# Mutating a two-helix minibinder against a DsbC family protein

## The starting design

The target was a DsbC family protein from Burkholderiales, possibly a single domain of it.

Target sequence: MDMKDRRDVTAPALEKLNTIPWESLPLSQAIVEVHGNGQRKMAVFEDPLCPICRVFTKFVDQLENVTVYRFVFPVIDPQSAPIARKAWCSPDRNTAWNMVMNGRNIDGREDCDITGLVEILKFGEANNIANTPTVILGNGKRLVGATPPEQFIAELDAS

Starting minibinder, 65 residues: QEYLQRFEKALEQFQQFAEYILEYLKKKASKGNKKGRRMYAFFVELVKEEFEVLLRMIERFRRRQ

In silico complex, binder last:
Amino acid sequence: MDMKDRRDVTAPALEKLNTIPWESLPLSQAIVEVHGNGQRKMAVFEDPLCPICRVFTKFVDQLENVTVYRFVFPVIDPQSAPIARKAWCSPDRNTAWNMVMNGRNIDGREDCDITGLVEILKFGEANNIANTPTVILGNGKRLVGATPPEQFIAELDAS
Amino acid sequence: QEYLQRFEKALEQFQQFAEYILEYLKKKASKGNKKGRRMYAFFVELVKEEFEVLLRMIERFRRRQ
């Protein structure tokens, strides 16, 4: 964004106010984790080279009574894409993604059918998801980037 | 240069998030919960590790200059 000399000062506020209908999410393409009774719902778009994502995912691991839909979203660095492809092409995608989000290198192919990964990327572009992590809550509310934990928990509770 | 600005911004954003999460967990730990104190200590080390990763990315970029 630093190529743009003039910013639309309303853009951050509009992005915060924009909701994404929960039912519009490509949920079939998500890596799903159920915590406790799973009654609250959240989706998170995450990149394997994003340090905030790696810390945030550990914070999310501590949350109770939530179903977490993790979307593989390799967008912050050119090297994110091959890492994401290796995880996507893994026979056990959930384990592979957990490994790369913990900073582990994984071996494997990158040349499987990535139609689902492309669907996630197209969804992100269509909905102006430009930052990681980006969270969509069950009520459709969007939380972008480094949301303070107390605010995040309050929003999750209200969703 | 533009790339240096991007790295500086990424570092600032990470530091701000780290402050948020560590302050939150520190408050939980001060309530005397042993689980909370272990959680805080874990995140302190995690933040250090991720900060070092970011610094290595910056160093790799500078060496390519």

Structures and binding changes alike were computed, not measured, by a model that scored predicted interfaces.

The binder laid two helices against the target. On helix 1, Phe14 and Phe17 covered a hydrophobic patch around target Ile52 and Val55, while Tyr20, Ile21 and Tyr24 lay along target Pro148 to Ile153 and Phe59. Helix 2 met the target helix bearing Val55 and Lys58 through Met39, Phe42, Phe43, Leu46 and Glu50. Salt bridges joined binder Lys27 to target Glu150 and binder Glu50 to target Arg54.

Each trial was compared with the incumbent, the best design up to that point. Mutations always refer to the binder.

## Trial 1: F14M

F14M gave a much lower predicted affinity. On helix 1, Phe14 had rested against target Pro51, Ile52 and Val55, and methionine kept only the last two. A flexible chain probably covered this patch less well than a broad ring, which can lie flat against a proline.

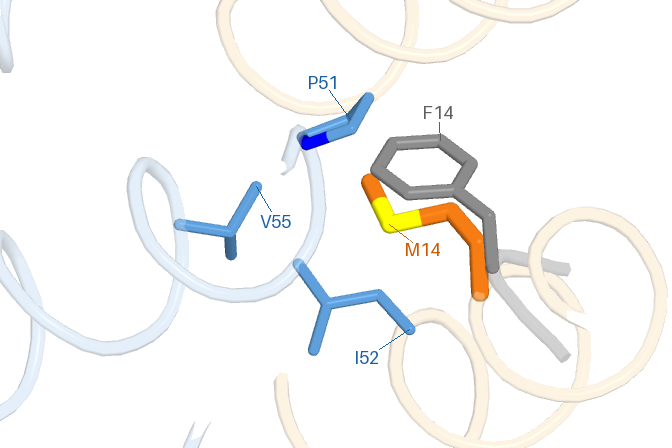
F14M beside target Pro51, Ile52 and Val55, with the old side chain gray, the new one orange and target residues blue. These views use one predicted model apiece and draw its polar contacts as dashes; only those that persist from model to model count as bonds in the text.

## Trial 2: R60T

By the score, R60T was inferior. Neither arginine nor threonine at this helix 2 position held a steady contact with the target, so the contacts did not explain the loss.

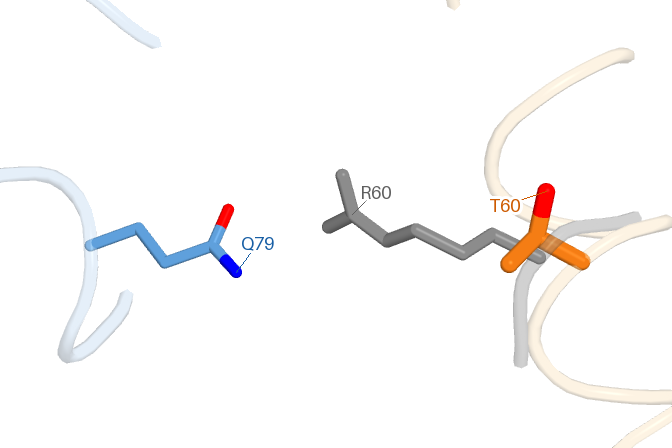
R60T with target Gln79.

## Trial 3: F43L

Predicted affinity fell sharply with F43L. Phe43, on helix 2, had lain against target Val55, Lys58 and Phe59, but the leucine variant could not be placed on the target with confidence. Leucine is also hydrophobic, so the site seemed to need the ring's size or shape.

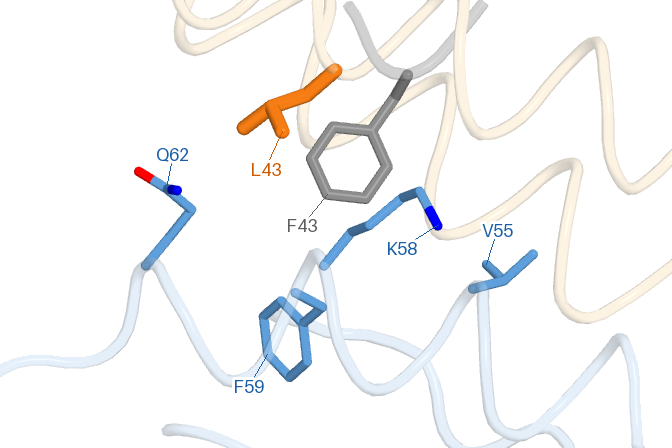
F43L with target Val55, Lys58, Phe59 and Gln62.

## Trial 4: E50Q

E50Q was superior by the score and became the incumbent. Glutamine gave up the salt bridge to target Arg54, but still packed against Arg54 and Val55 and added Pro51. Beside a hydrophobic patch, a neutral amide may have been easier to bury than a carboxylate, whose loss of water can cost more than an ion pair repays.

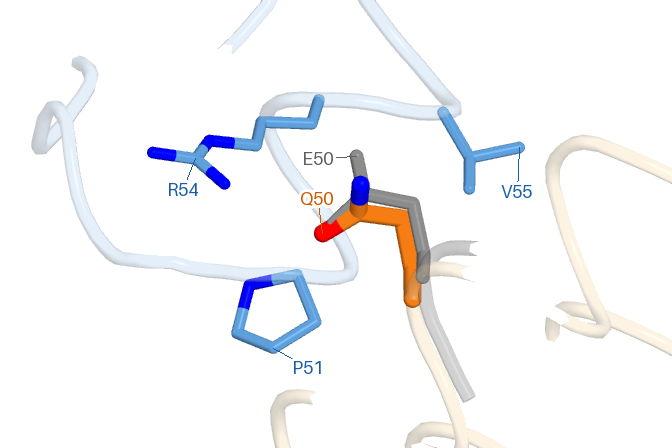
E50Q with target Pro51, Arg54 and Val55.

## Trial 5: Y24F

Y24F left predicted affinity about level and was not kept. Both rings at this helix 1 position touched target Phe59, Pro149, Glu150 and Ile153, suggesting that the hydroxyl contributed little.

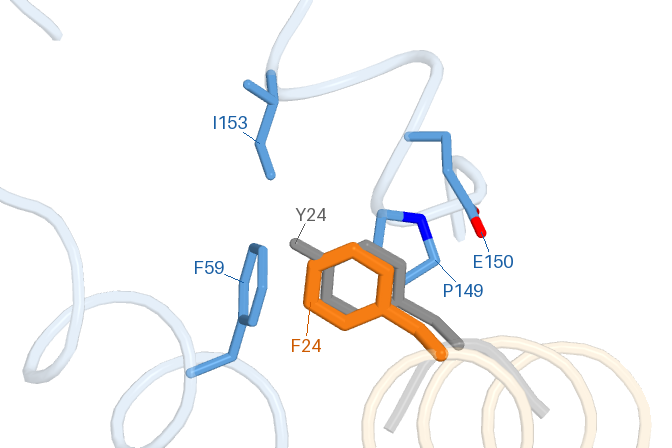
Y24F with target Phe59, Pro149, Glu150 and Ile153.

## Trial 6: Q50A

Predicted affinity was lower with Q50A. Alanine retained target Pro51 but could not reach Arg54 or Val55. Contacts also shifted elsewhere: binder Phe14 and Leu46 lost target Val55, binder Ile21 gained it, and binder Val53 and Met57 met target Leu49. Glutamine's length thus appeared to matter as well as its neutrality.

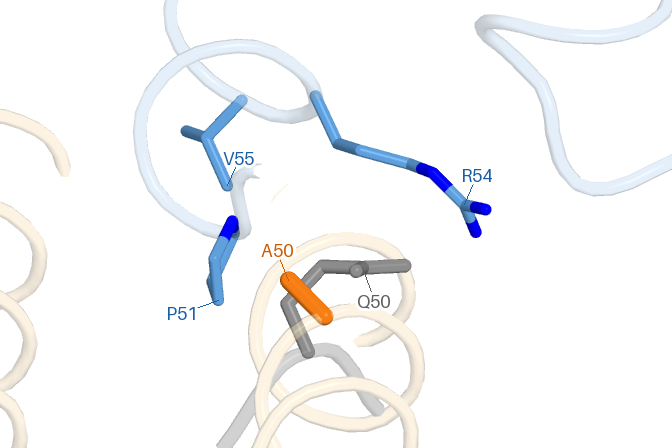
Q50A with target Pro51, Arg54 and Val55.

## Trial 7: F14V

F14V proved far inferior by the score. With valine replacing the ring that had covered target Pro51, Ile52 and Val55, no reliable binding arrangement emerged. Valine is short and a poorer helix former, and it probably left the patch underfilled.

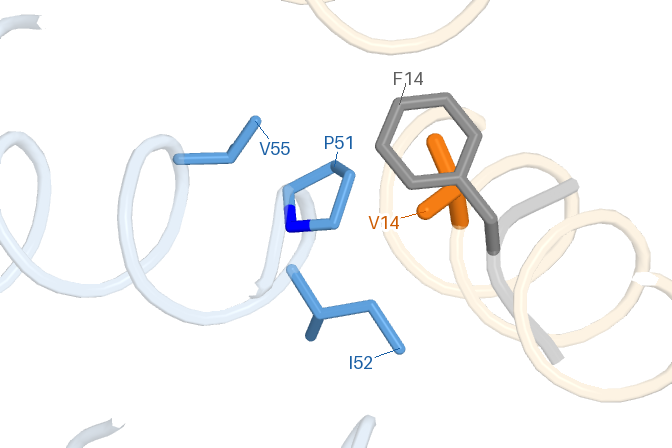
F14V with target Pro51, Ile52 and Val55.

## Trial 8: F14A/L54R

Together, F14A and L54R lowered predicted affinity greatly. Binder Phe14 and Leu54, the latter on helix 2, had both touched target Pro51, and the double mutant's position on the target was uncertain. Losing the ring fitted the earlier results at position 14, but a charge beside this nonpolar patch could also have hurt. The two effects could not be separated.

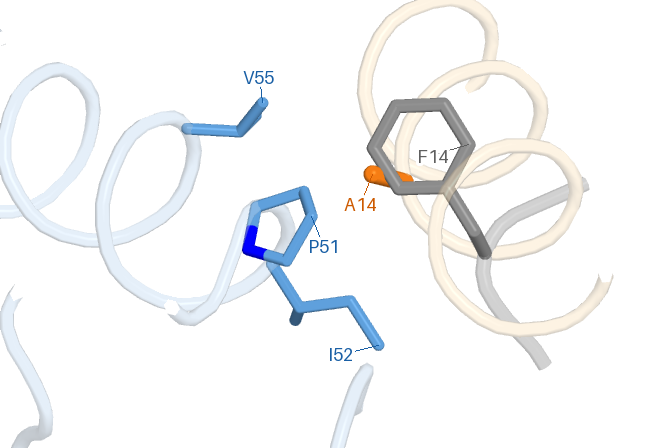
F14A, one of the two mutations, with target Pro51, Ile52 and Val55.

## Trial 9: Y20I

The score judged Y20I inferior. In the incumbent, Tyr20 on helix 1 touched target Ala146 and Pro148. Isoleucine kept only Pro148, while binder Ile21 gained target Val55. A branched aliphatic group may have suited this target loop less well than a flat ring.

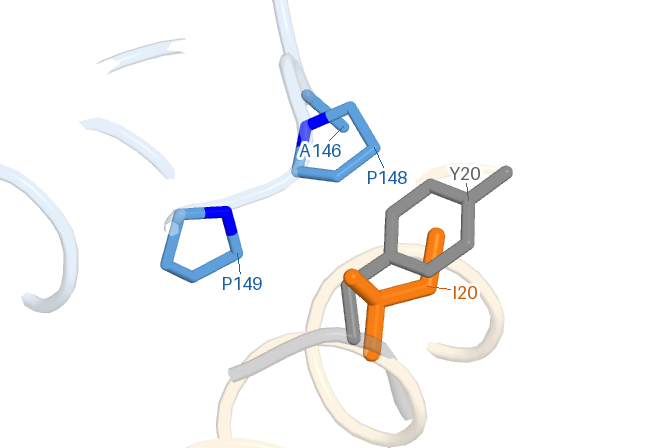
Y20I with target Ala146, Pro148 and Pro149.

## Trial 10: Y20H

Y20H made no clear difference to the score and was set aside. Like isoleucine, histidine touched only target Pro148, so losing Ala146 could not by itself explain the previous trial. A ring against the proline seemed the likelier requirement.

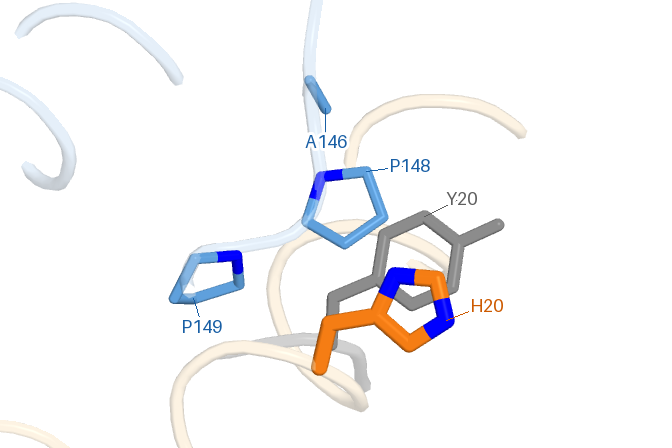
Y20H with target Ala146, Pro148 and Pro149.

## Trial 11: R60K

With R60K, predicted affinity was essentially unchanged, and arginine stayed. In this incumbent, binder Arg60 formed a salt bridge with target Asp77, whereas lysine made no steady contact. The bridge therefore looked dispensable. Positive charge or helix propensity, both shared by arginine and lysine, might explain why threonine had fared worse.

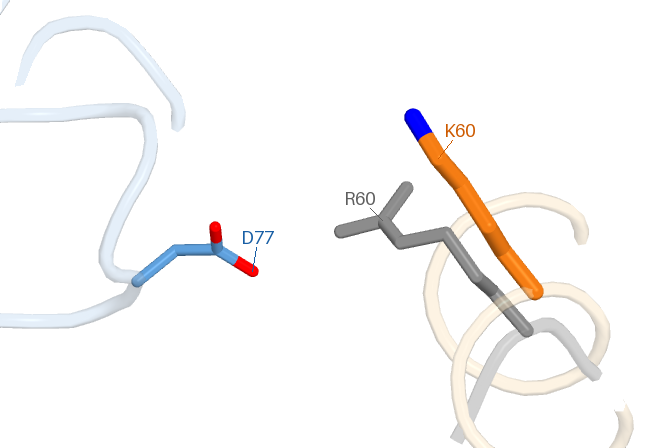
R60K with target Asp77.

## Trial 12: Q50D

Q50D was markedly inferior by the score. Glutamine had packed against target Pro51, Arg54 and Val55, but the aspartate variant yielded no dependable model of the complex. Aspartate is short, charged and unfavorable in helices, so it plausibly combined the drawbacks of alanine and glutamate.

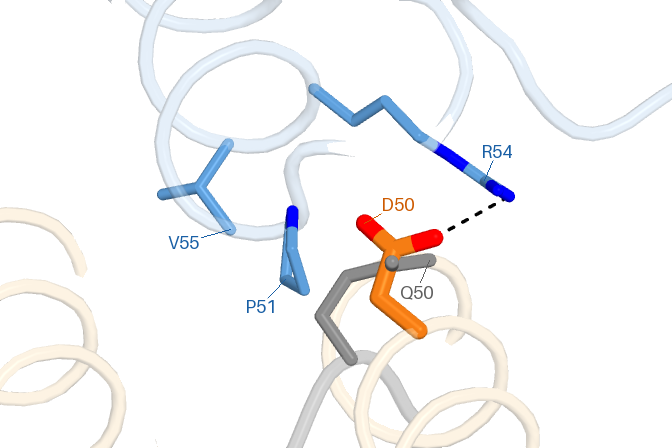
Q50D with target Pro51, Arg54 and Val55.

## Trial 13: F7W

Predicted affinity was higher with F7W, which joined E50Q in the new incumbent. Phe7, early in helix 1, had made no lasting target contact. Tryptophan packed against target Leu49, Pro51, Ile76 and Asp77, with hydrogen bonds to Asp77 and the Ile76 backbone. Binder Arg6 also gained target Ile76, and binder Lys9 hydrogen-bonded to target Asn131. The larger indole, with its NH donor, apparently suited loops that offered both nonpolar surface and acceptors.

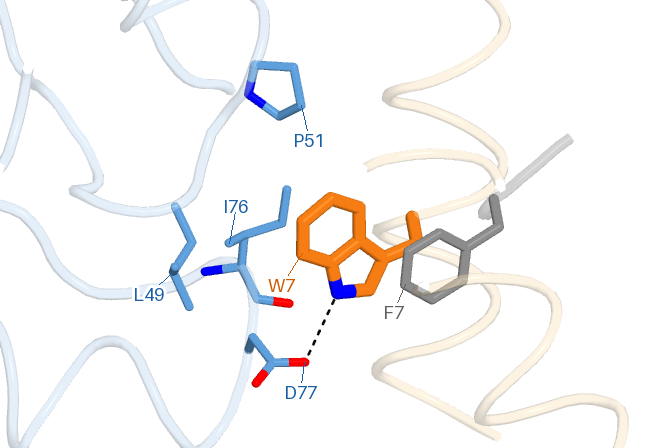
F7W with target Leu49, Pro51, Ile76 and Asp77.

## Trial 14: Y24F

On the new background, Y24F again scored level and was not adopted. Phenylalanine lost target Phe59 this time but kept Pro149, Glu150 and Ile153, which appeared to be enough.

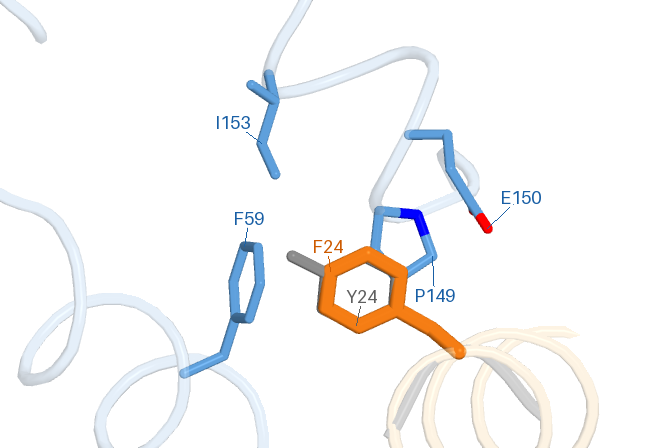
Y24F with target Phe59, Pro149, Glu150 and Ile153.

## Trial 15: Y20W

Y20W was neither superior nor inferior by the score, so tyrosine remained. Tryptophan added target Thr147 to the contacts with Ala146 and Pro148. Wider coverage of this loop seemed to offer little once a ring was present.

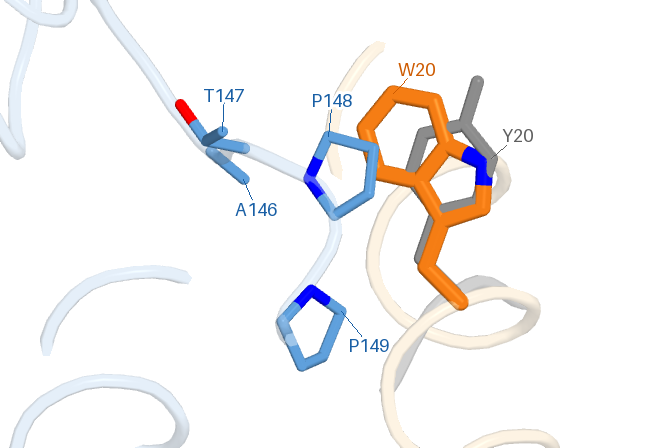
Y20W with target Ala146, Thr147, Pro148 and Pro149.

## Trial 16: V53F/F61Y

The pair V53F/F61Y raised predicted affinity, and both mutations entered the incumbent. On helix 2, Val53 had only grazed target Pro51, whereas Phe53 packed against Leu49 and Pro51. Binder Phe61 had brushed target Asp77 and Pro78, and the hydroxyl of Tyr61 now hydrogen-bonded to Asp77.

Binder Gln50 also gained a hydrogen bond to target Arg54, while target Ile76 lost its packing with binder Tyr3 and Arg6 and its backbone bond to Trp7. Added packing or added hydrogen bonding could have produced the gain, since neither mutation was tested alone.

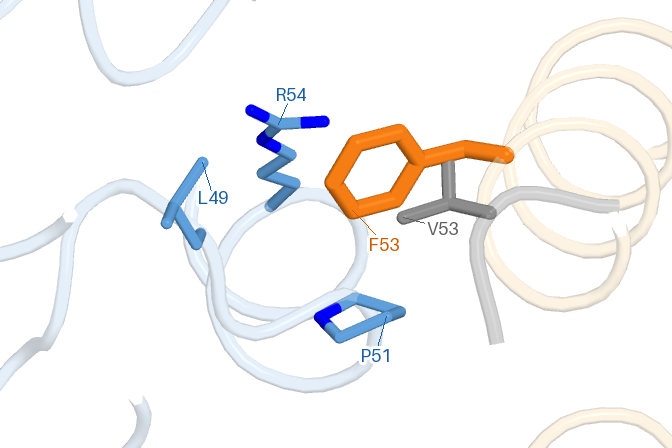
V53F, one of the two mutations, with target Leu49, Pro51 and Arg54.

## Trial 17: Y20W

Tried on this incumbent, Y20W left predicted affinity much as it was and was not retained. Tyr20 now touched only target Pro148, and tryptophan added Ala146 and Thr147. Once more, extra contacts here brought no evident benefit.

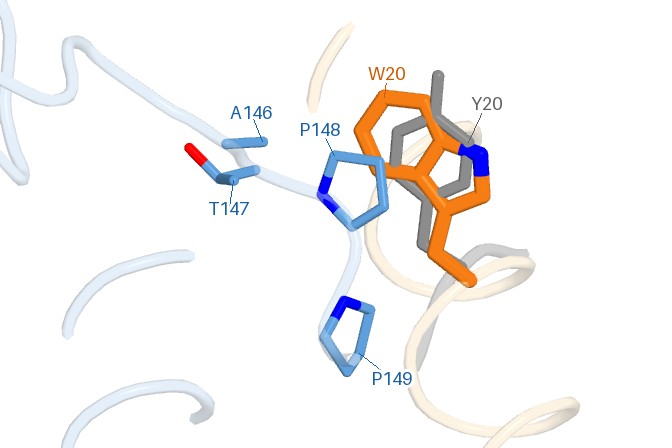
Y20W with target Ala146, Thr147, Pro148 and Pro149.

## The final design

The best design carried F7W/E50Q/V53F/F61Y. It was far superior to the start by the score, and its interface was predicted with confidence.

Final sequence: QEYLQRWEKALEQFQQFAEYILEYLKKKASKGNKKGRRMYAFFVELVKEQFEFLLRMIERYRRRQ

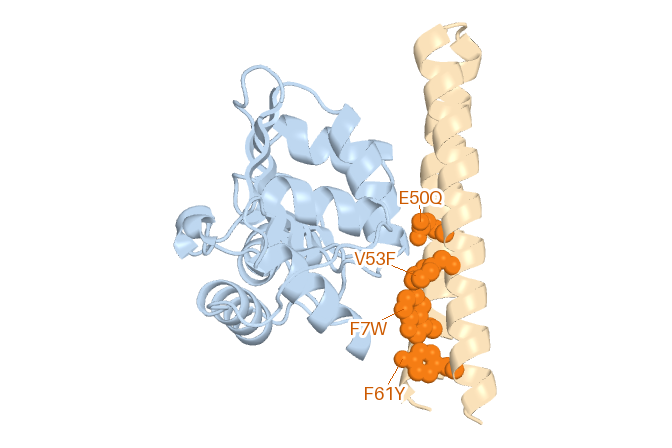
The final complex, with the target pale blue, the binder pale orange and side chains that differ from the start as orange spheres.

## What this target wants from a binder

The predictions favored aromatic rings over the hydrophobic surface formed by target Pro51, Ile52, Val55 and Phe59. Binder Phe14 and Phe43 appeared to carry much of the interface, since every nonaromatic replacement tried was heavily penalized. Binder Phe17, Ile21, Phe42 and Leu46 packed alongside them but were not tested.

Beside target Arg54, the predictions preferred a long, neutral, polar side chain at binder position 50, with glutamine ahead of glutamate, alanine and aspartate. Toward target Leu49, Ile76 and Asp77, they favored larger rings and hydrogen-bond donors: Trp7 on its own, and Phe53 with Tyr61 as a pair.

Around target Pro148 and Pro149, the modelled requirements were looser. Binder position 20 accepted tyrosine, histidine or tryptophan, and position 24 accepted tyrosine or phenylalanine. Position 60 tolerated either arginine or lysine.

The changes to avoid, by these predictions, were removing the rings at binder positions 14, 20 or 43, shortening or acidifying position 50, and placing threonine at position 60.